Mutating a nanobody against a Casjensviridae transcriptional regulator

An arginine on one of the target's helices is the most distinctive residue of this site, because the starting nanobody met it from both its framework and its CDR3 loop. Beside it lie a small hydrophobic patch and an acidic tail. The target is a transcriptional regulator from Casjensviridae, or possibly one domain of it. All structures and outcomes here were computed, and none has been confirmed by experiment.

Target: MRRDLTLDSLDSADARVRYLLRRIALMLDPPYGRLNAICEKYNWHETTVSRWQRLGCVPRDKASILHKDFNREIGFNLEDLVGDDIAE

Starting nanobody: QVQLQESGGGLVQAGGSLRLSCAASGITISSYMVAWYRQTPGKQRERIAIIRRSGRIEYVDSVKGRFTISRDDAKNTMYLQMNSLIPEDTAVYYCNLARLSGSDVLEFWGRGTQVTVSS

Predicted structure:
């Protein structure tokens, strides 16, 4: 099984989003794991990822990018990053 | 232009209650997540309650059972009912609107209202 087992132990959508963004940041910026490292990789505004972590959800387009690039290493579903947002 | 205006803050004795209101103008709150944050000096602003776009409501543990977030879309206003207040609830309280819009976040903040709980 590829799925990160920590995700199964987290009991809210918020917690899973925050965990995943931190895991991705750690992969890009060891050992510090600055969230800004994600912004630097994709040339996103420097506050973008911290805002997502505070909200506990990531826009689906951006979540798809992160899923494509990091799912092999971390093992998560796209919906784990999208969080508690409803499709319109 | 969008404005969020908090009201209902003030001084209250421990064990008391307050109801905070946040009236929105220049924007319709119905399609947003609504949330209340609070901040004490020297600490980061903390989200304490949120109504998600799904309708799910979440609270931090320190306020569960004592605080109730609600919204009245017809009045374009959100509320925070605060019961059983303790001195540790003393903070500036901010209302927040947020939503994901395509690939961006749309977010608005109120200016904050002081709540002081005395023993």
């Amino acid at each position: 099984m590829r799925r990160d087992l920590t995700l199964d132990s987290l009991d809210s959508a918020d917690a899973r989003v925050r965990y995943l963004l931190r895991r991705i940041a750690l992969m890009l910026d060891p050992p510090y794991g600055r969230l800004n490292a994600i912004c630097e990789k994709y040339n996103w505004h420097e506050t973008t990822v911290s805002r997502w972590q505070r909200l506990g959800c990531v826009p689906r387009d951006k979540a798809s990018i992160l899923h494509k690039d990091f799912n092999r290493e971390i093992g998560f579903n796209l919906e784990d990053l999208v969080g508690d947002d409803i499709a319109e | 232009q969008v404005q969020l205006q908090e009201s209902g803050g003030g001084l209250v004795q421990a064990g008391g209650s307050l109801r905070l209101s946040c009236a929105a103008s220049g924007i319709t709150i119905s399609s947003y997540m609504v949330a209340w944050y609070r901040q004490t000096p020297g600490k980061q602003r903390e989200r304490i309650a949120i109504i998600r776009r799904s309708g799910r409501i979440e609270y931090v543990d320190s306020v569960k059972g004592r605080f109730t977030i609600s919204r009245d879309d017809a009045k374009n206003t959100m509320y925070l009912q605060m019961n059983s207040l303790i001195p540790e609830d003393t903070a500036v309280y901010y209302c927040n609107l947020a939503r994901l819009s395509g690939s961006d976040v749309l977010e608005f903040w109120g200016r904050g209202t002081q709540v002081t709980v005395s023993s």

Numbering runs sequentially along each chain and follows no antibody scheme. The arginine is target R54, which was contacted by the nanobody's Y37, R47 and E107. CDR3 also covered the target's hydrophobic L55, C57 and P59, while arginines in CDR2 paired with the target's D14, D84 and D85. Every mutation was made in the nanobody, and each mutant was compared with the working design, the best one up to that point.

1. R53H, in CDR2, was predicted to bind more weakly. The arginine had formed a salt bridge with target D85, and the histidine mutant could not be placed reliably on the target. A shorter, mostly neutral side chain may have suited the acidic tail less well.

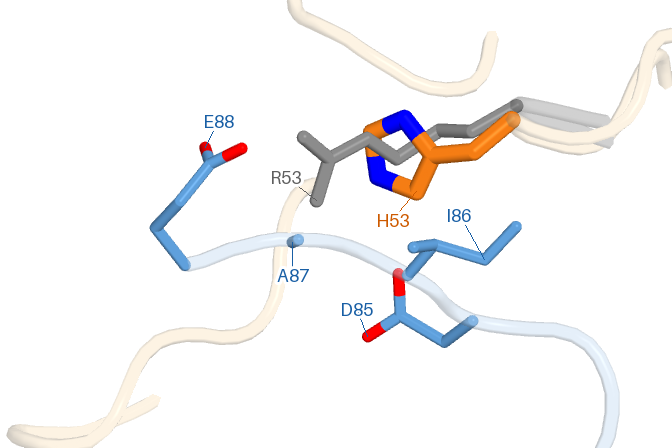
R53H is shown near target D85, I86, A87 and E88, with the old side chain gray, the new one orange and target residues blue. Dashes in these pictures mark polar contacts in a single prediction; the text follows the consensus of the predictions, so the two can differ.

2. R53P with L100P was disfavored by the calculation. R53 had paired with target D85, and L100 in CDR3 had rested on target C57, P59 and D85. The mutant's binding geometry was uncertain. Proline restricts the backbone and removes its amide hydrogen, so either loop could have been disturbed.

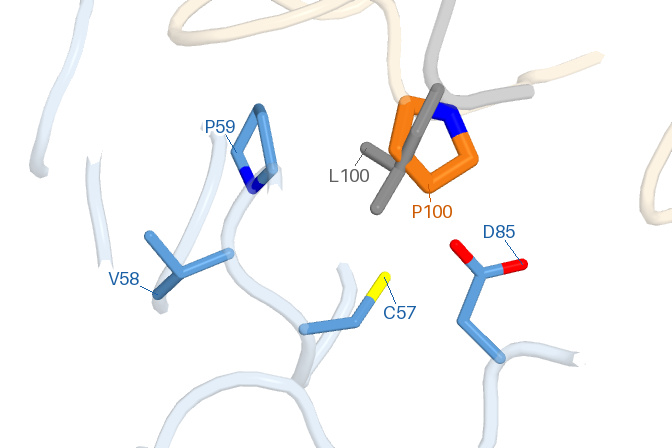
L100P, with the mutant laid onto the earlier design's pose, is shown beside target C57, V58, P59 and D85.

3. L100Y was predicted to diminish binding. No dependable arrangement of the complex emerged to replace the leucine's fit against target C57, P59 and D85. The aromatic ring was perhaps too bulky for that space.

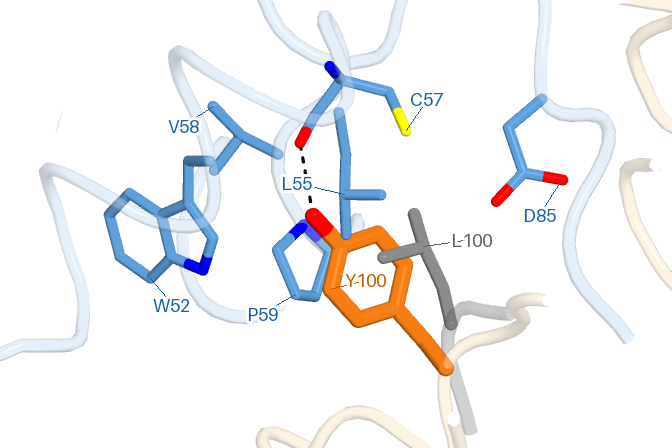
L100Y is shown among target W52, L55, C57, V58, P59 and D85.

4. A98T, in CDR3, was predicted to be tolerated, with essentially no change. Threonine sat against target L55 as alanine had, although nanobody Y37 lost its packing on target R54. There seemed to be room for a slightly larger side chain but no reward for it, and the starting sequence remained the working design.

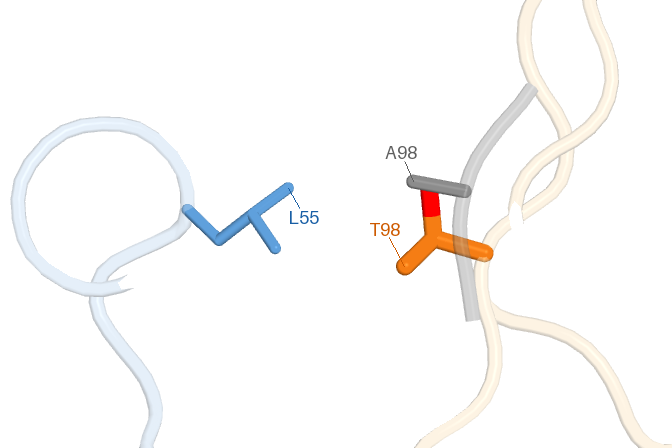
A98T is shown next to target L55.

5. G102Y, in CDR3, was predicted to bind much more tightly. Glycine had only grazed target P59 and D61, whereas tyrosine lay against target R60 and D61 and made backbone-to-backbone hydrogen bonds with them. Nanobody R52 and V105 also gained packing on target D14 and P59, respectively. The ring probably helped by covering surface that glycine left bare. This mutant became the working design.

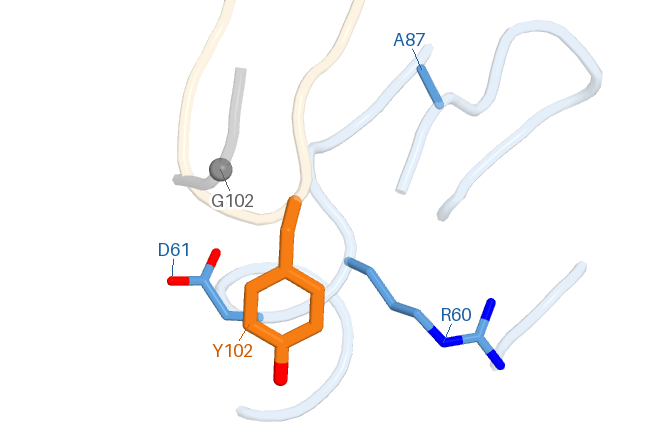
G102Y is shown with target R60, D61 and A87.

6. R56W, in CDR2, lowered the predicted affinity. In the working design, R56 formed salt bridges with target D14 and D84, while tryptophan only brushed D84. A hydrogen bond from nanobody S54 to that aspartate apparently did not compensate. This acidic spot seemed to prefer positive charge to aromatic bulk.

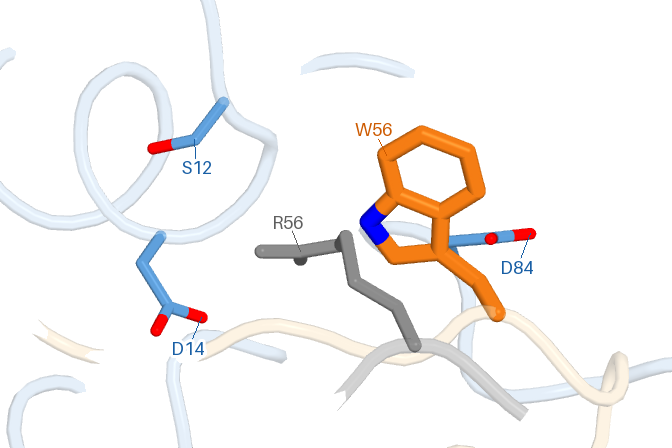
R56W is shown near target S12, D14 and D84.

7. E107Y, in CDR3, was predicted to be severely damaging. The glutamate had formed salt bridges with target R51 and R54, and the tyrosine mutant could not be positioned with any certainty. Removing the negative charge facing these arginines was a likely cause.

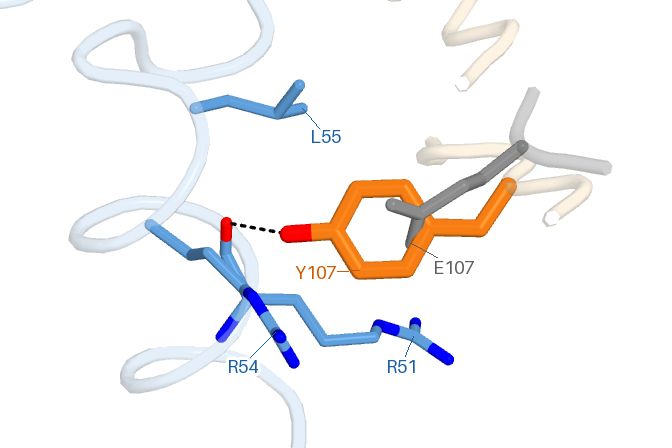
E107Y is shown facing target R51, R54 and L55.

8. L100V was favored by the calculation. Valine kept leucine's packing on target C57 and P59, gave up that on V58 and D85, and gained a backbone-to-backbone hydrogen bond with target A87. Nanobody R99 also came to rest on A87, and R52 took over the salt bridge to target D85 from R53, so that particular R53 pairing was not indispensable. The smaller side chain may have let the target's tail settle against CDR3. V100 joined Y102 in the working design.

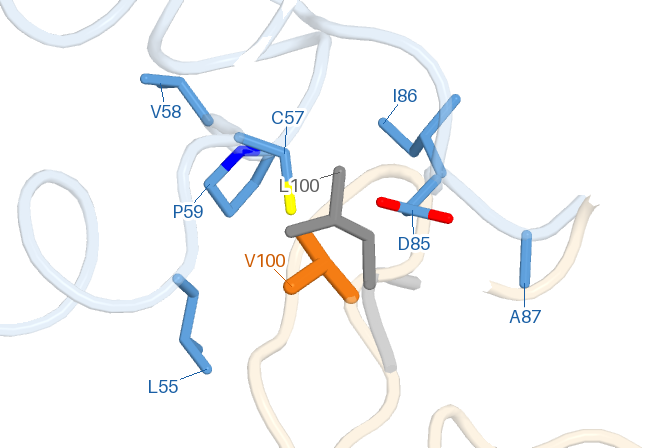
L100V is shown with target L55, C57, V58, P59, D85, I86 and A87.

9. S101M with V105P, both in CDR3, was predicted to bind far more weakly. S101 had only skimmed target P59, R60, I86 and A87, while V105 had lain against target R51 and P59. The mutant gave no trustworthy model of the complex. Crowding by methionine and distortion by proline were both plausible, and their effects could not be separated.

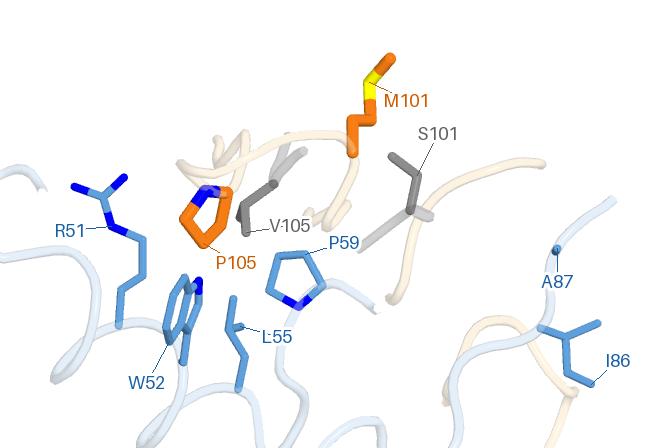
V105P and S101M are shown near target R51, W52, L55, P59, I86 and A87.

10. Y102G, a return to the original glycine, gave a lower predicted affinity. The backbone hydrogen bonds with target R60 and D61 survived, but the packing against those residues disappeared. Nanobody R52 also lost packing on target D14 and D85 and handed the D85 salt bridge back to R53. This suggested that the tyrosine ring contributed something beyond backbone pairing.

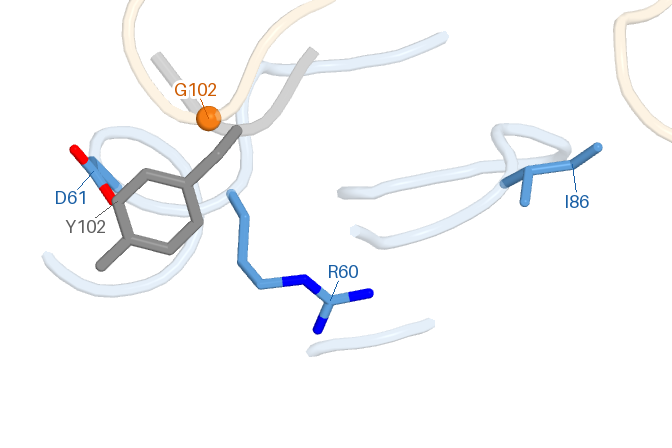
Y102G is shown with target R60, D61 and I86.

11. R52H in CDR2, together with S101G, was predicted to boost binding. R52 had formed salt bridges with target D14 and D85 and a hydrogen bond to the backbone of target L55. Histidine kept only D85 as a partner, hydrogen bonding to it and packing against it. G101 made the same glancing contacts as serine. The contacts did not explain the gain, and neither mutation could be credited alone. Both entered the working design.

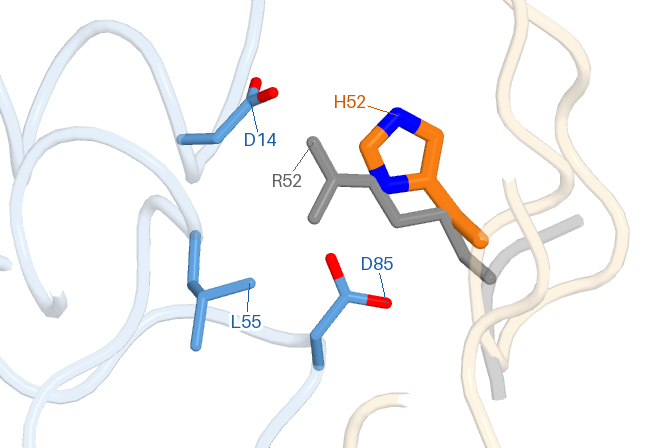
R52H is shown among target D14, L55 and D85.

12. I29L, in CDR1, left the predicted affinity about the same. Neither side chain made lasting contact with the target, as might be expected for a neutral swap away from the interface. Nanobody V105 gained packing on target P59 without evident benefit, and I29 was retained.

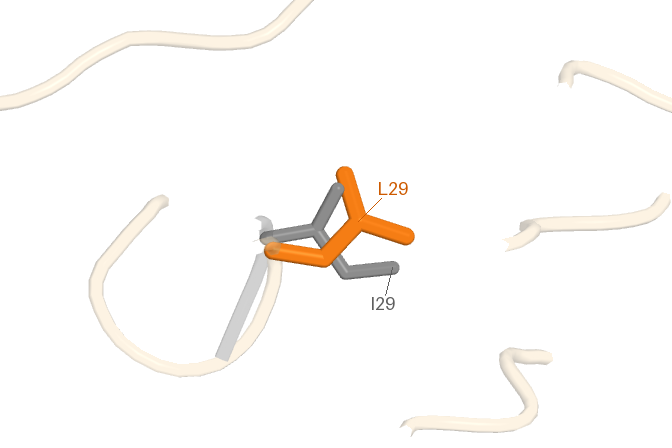
I29L is shown with no target residue close enough to be drawn.

13. G101F was predicted to weaken binding. Phenylalanine replaced glycine's faint contacts with packing on target A87, but neighboring nanobody V100 lost its contact with target V58. The ring may have nudged the loop away from the hydrophobic patch.

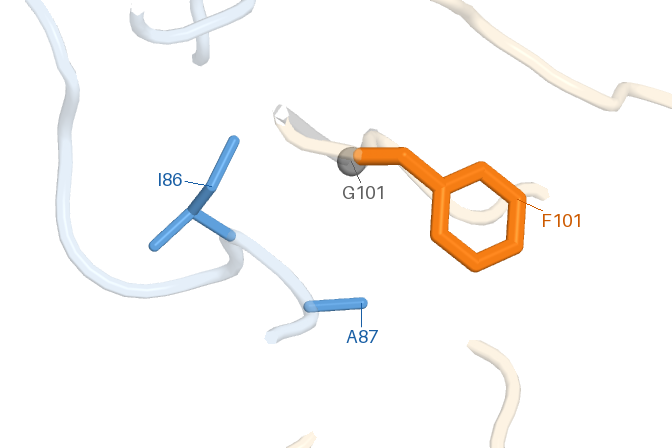
G101F is shown beside target I86 and A87.

14. A98G was strongly disfavored by the calculation. Alanine's methyl group had rested on target L55, which glycine scarcely reached. Nanobody V100 and V105 gained packing on target L55 and P59, respectively, but Y37 lost its hydrogen bond to target R54. Since threonine had been tolerated, this position probably needed at least a small side chain to fill the space and steady the loop.

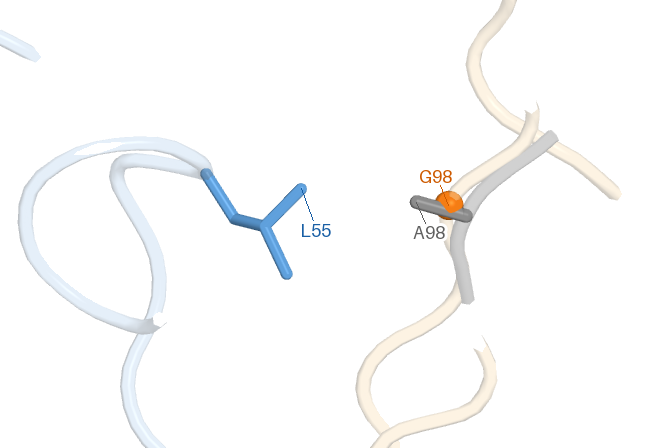
A98G is shown next to target L55.

15. G101Y with Y102R made the predicted affinity much lower. Like phenylalanine, Y101 pressed on target A87 while nanobody V100 lost target V58. R102 retained the packing and backbone hydrogen bonds with target R60 and D61 and added a salt bridge to D61, but it also put positive charge near R60. Bulk at 101 and repulsion at 102 may both have contributed.

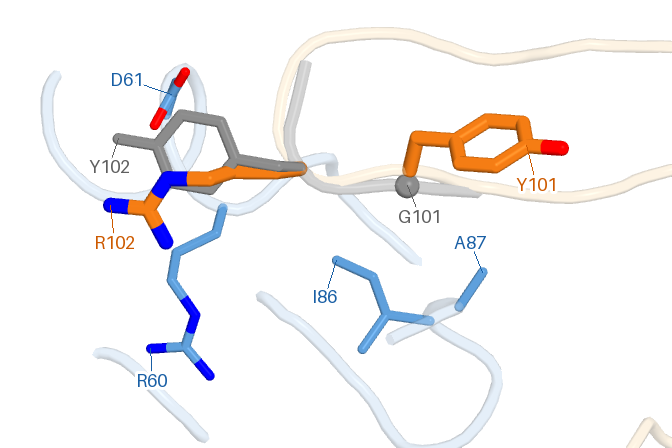
Y102R and G101Y are shown with target R60, D61, I86 and A87.

16. R56H with E107D was predicted to diminish binding sharply. Histidine lost the salt bridges to target D14 and D84 and found no stable contact in their place. Aspartate still paired with target R51 and R54, and nanobody W109 gained packing on R54. The loss at 56 echoed the tryptophan mutant, although a cost from the shorter acid at 107 could not be excluded.

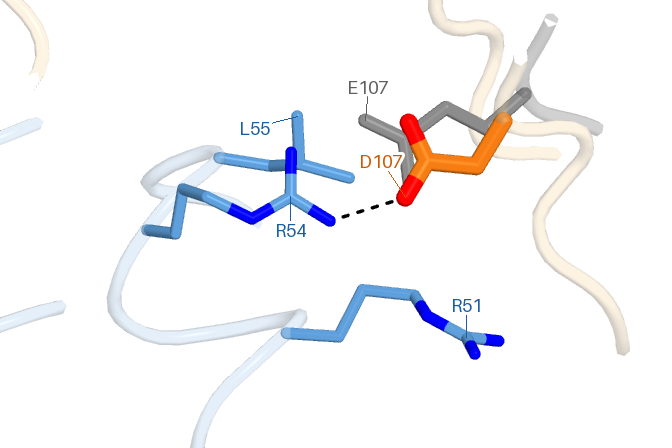
E107D is shown facing target R51, R54 and L55.

The best design overall was mutant 11, carrying R52H, L100V, S101G and G102Y. It was predicted to bind much more tightly than the starting nanobody, and its interface was modelled with confidence.

Final nanobody: QVQLQESGGGLVQAGGSLRLSCAASGITISSYMVAWYRQTPGKQRERIAIIHRSGRIEYVDSVKGRFTISRDDAKNTMYLQMNSLIPEDTAVYYCNLARVGYSDVLEFWGRGTQVTVSS

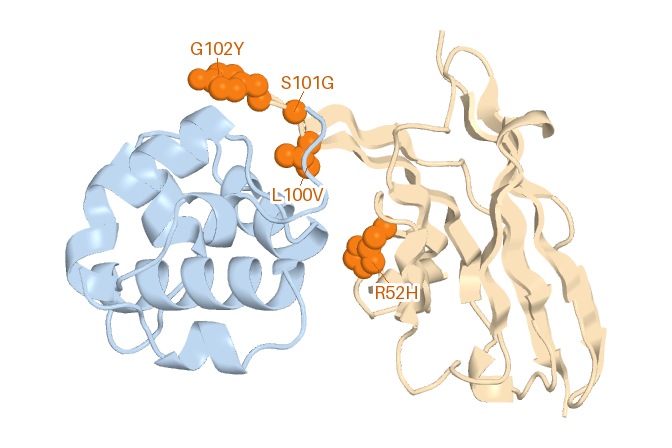
The whole final complex is shown with the target pale blue, the nanobody pale orange and the side chains that differ from the start as orange spheres.

The predictions favored matching charges at the edges of this site: glutamate at nanobody 107 against target R51 and R54, with Y37 alongside, and arginine at 56 against target D14 and D84. Arginine was also preferred to histidine at 53, where it ended up lying along the target's tail from D85 to A87. At 52, histidine against target D85 did well, at least in combination with G101.

Over the hydrophobic patch, the calculations favored compact side chains: alanine or threonine at nanobody 98 on target L55, valine at 100 on target C57, V58 and P59, and a small residue at 101. Added bulk paid off at 102, where tyrosine covered target R60 and D61. The changes to avoid, on these predictions, were glycine at 98 or 102, aromatic rings at 100 or 101, and loss of charge at 56 or 107. Prolines in these loops and arginine at 102 also fared poorly, though each was tested only alongside another mutation.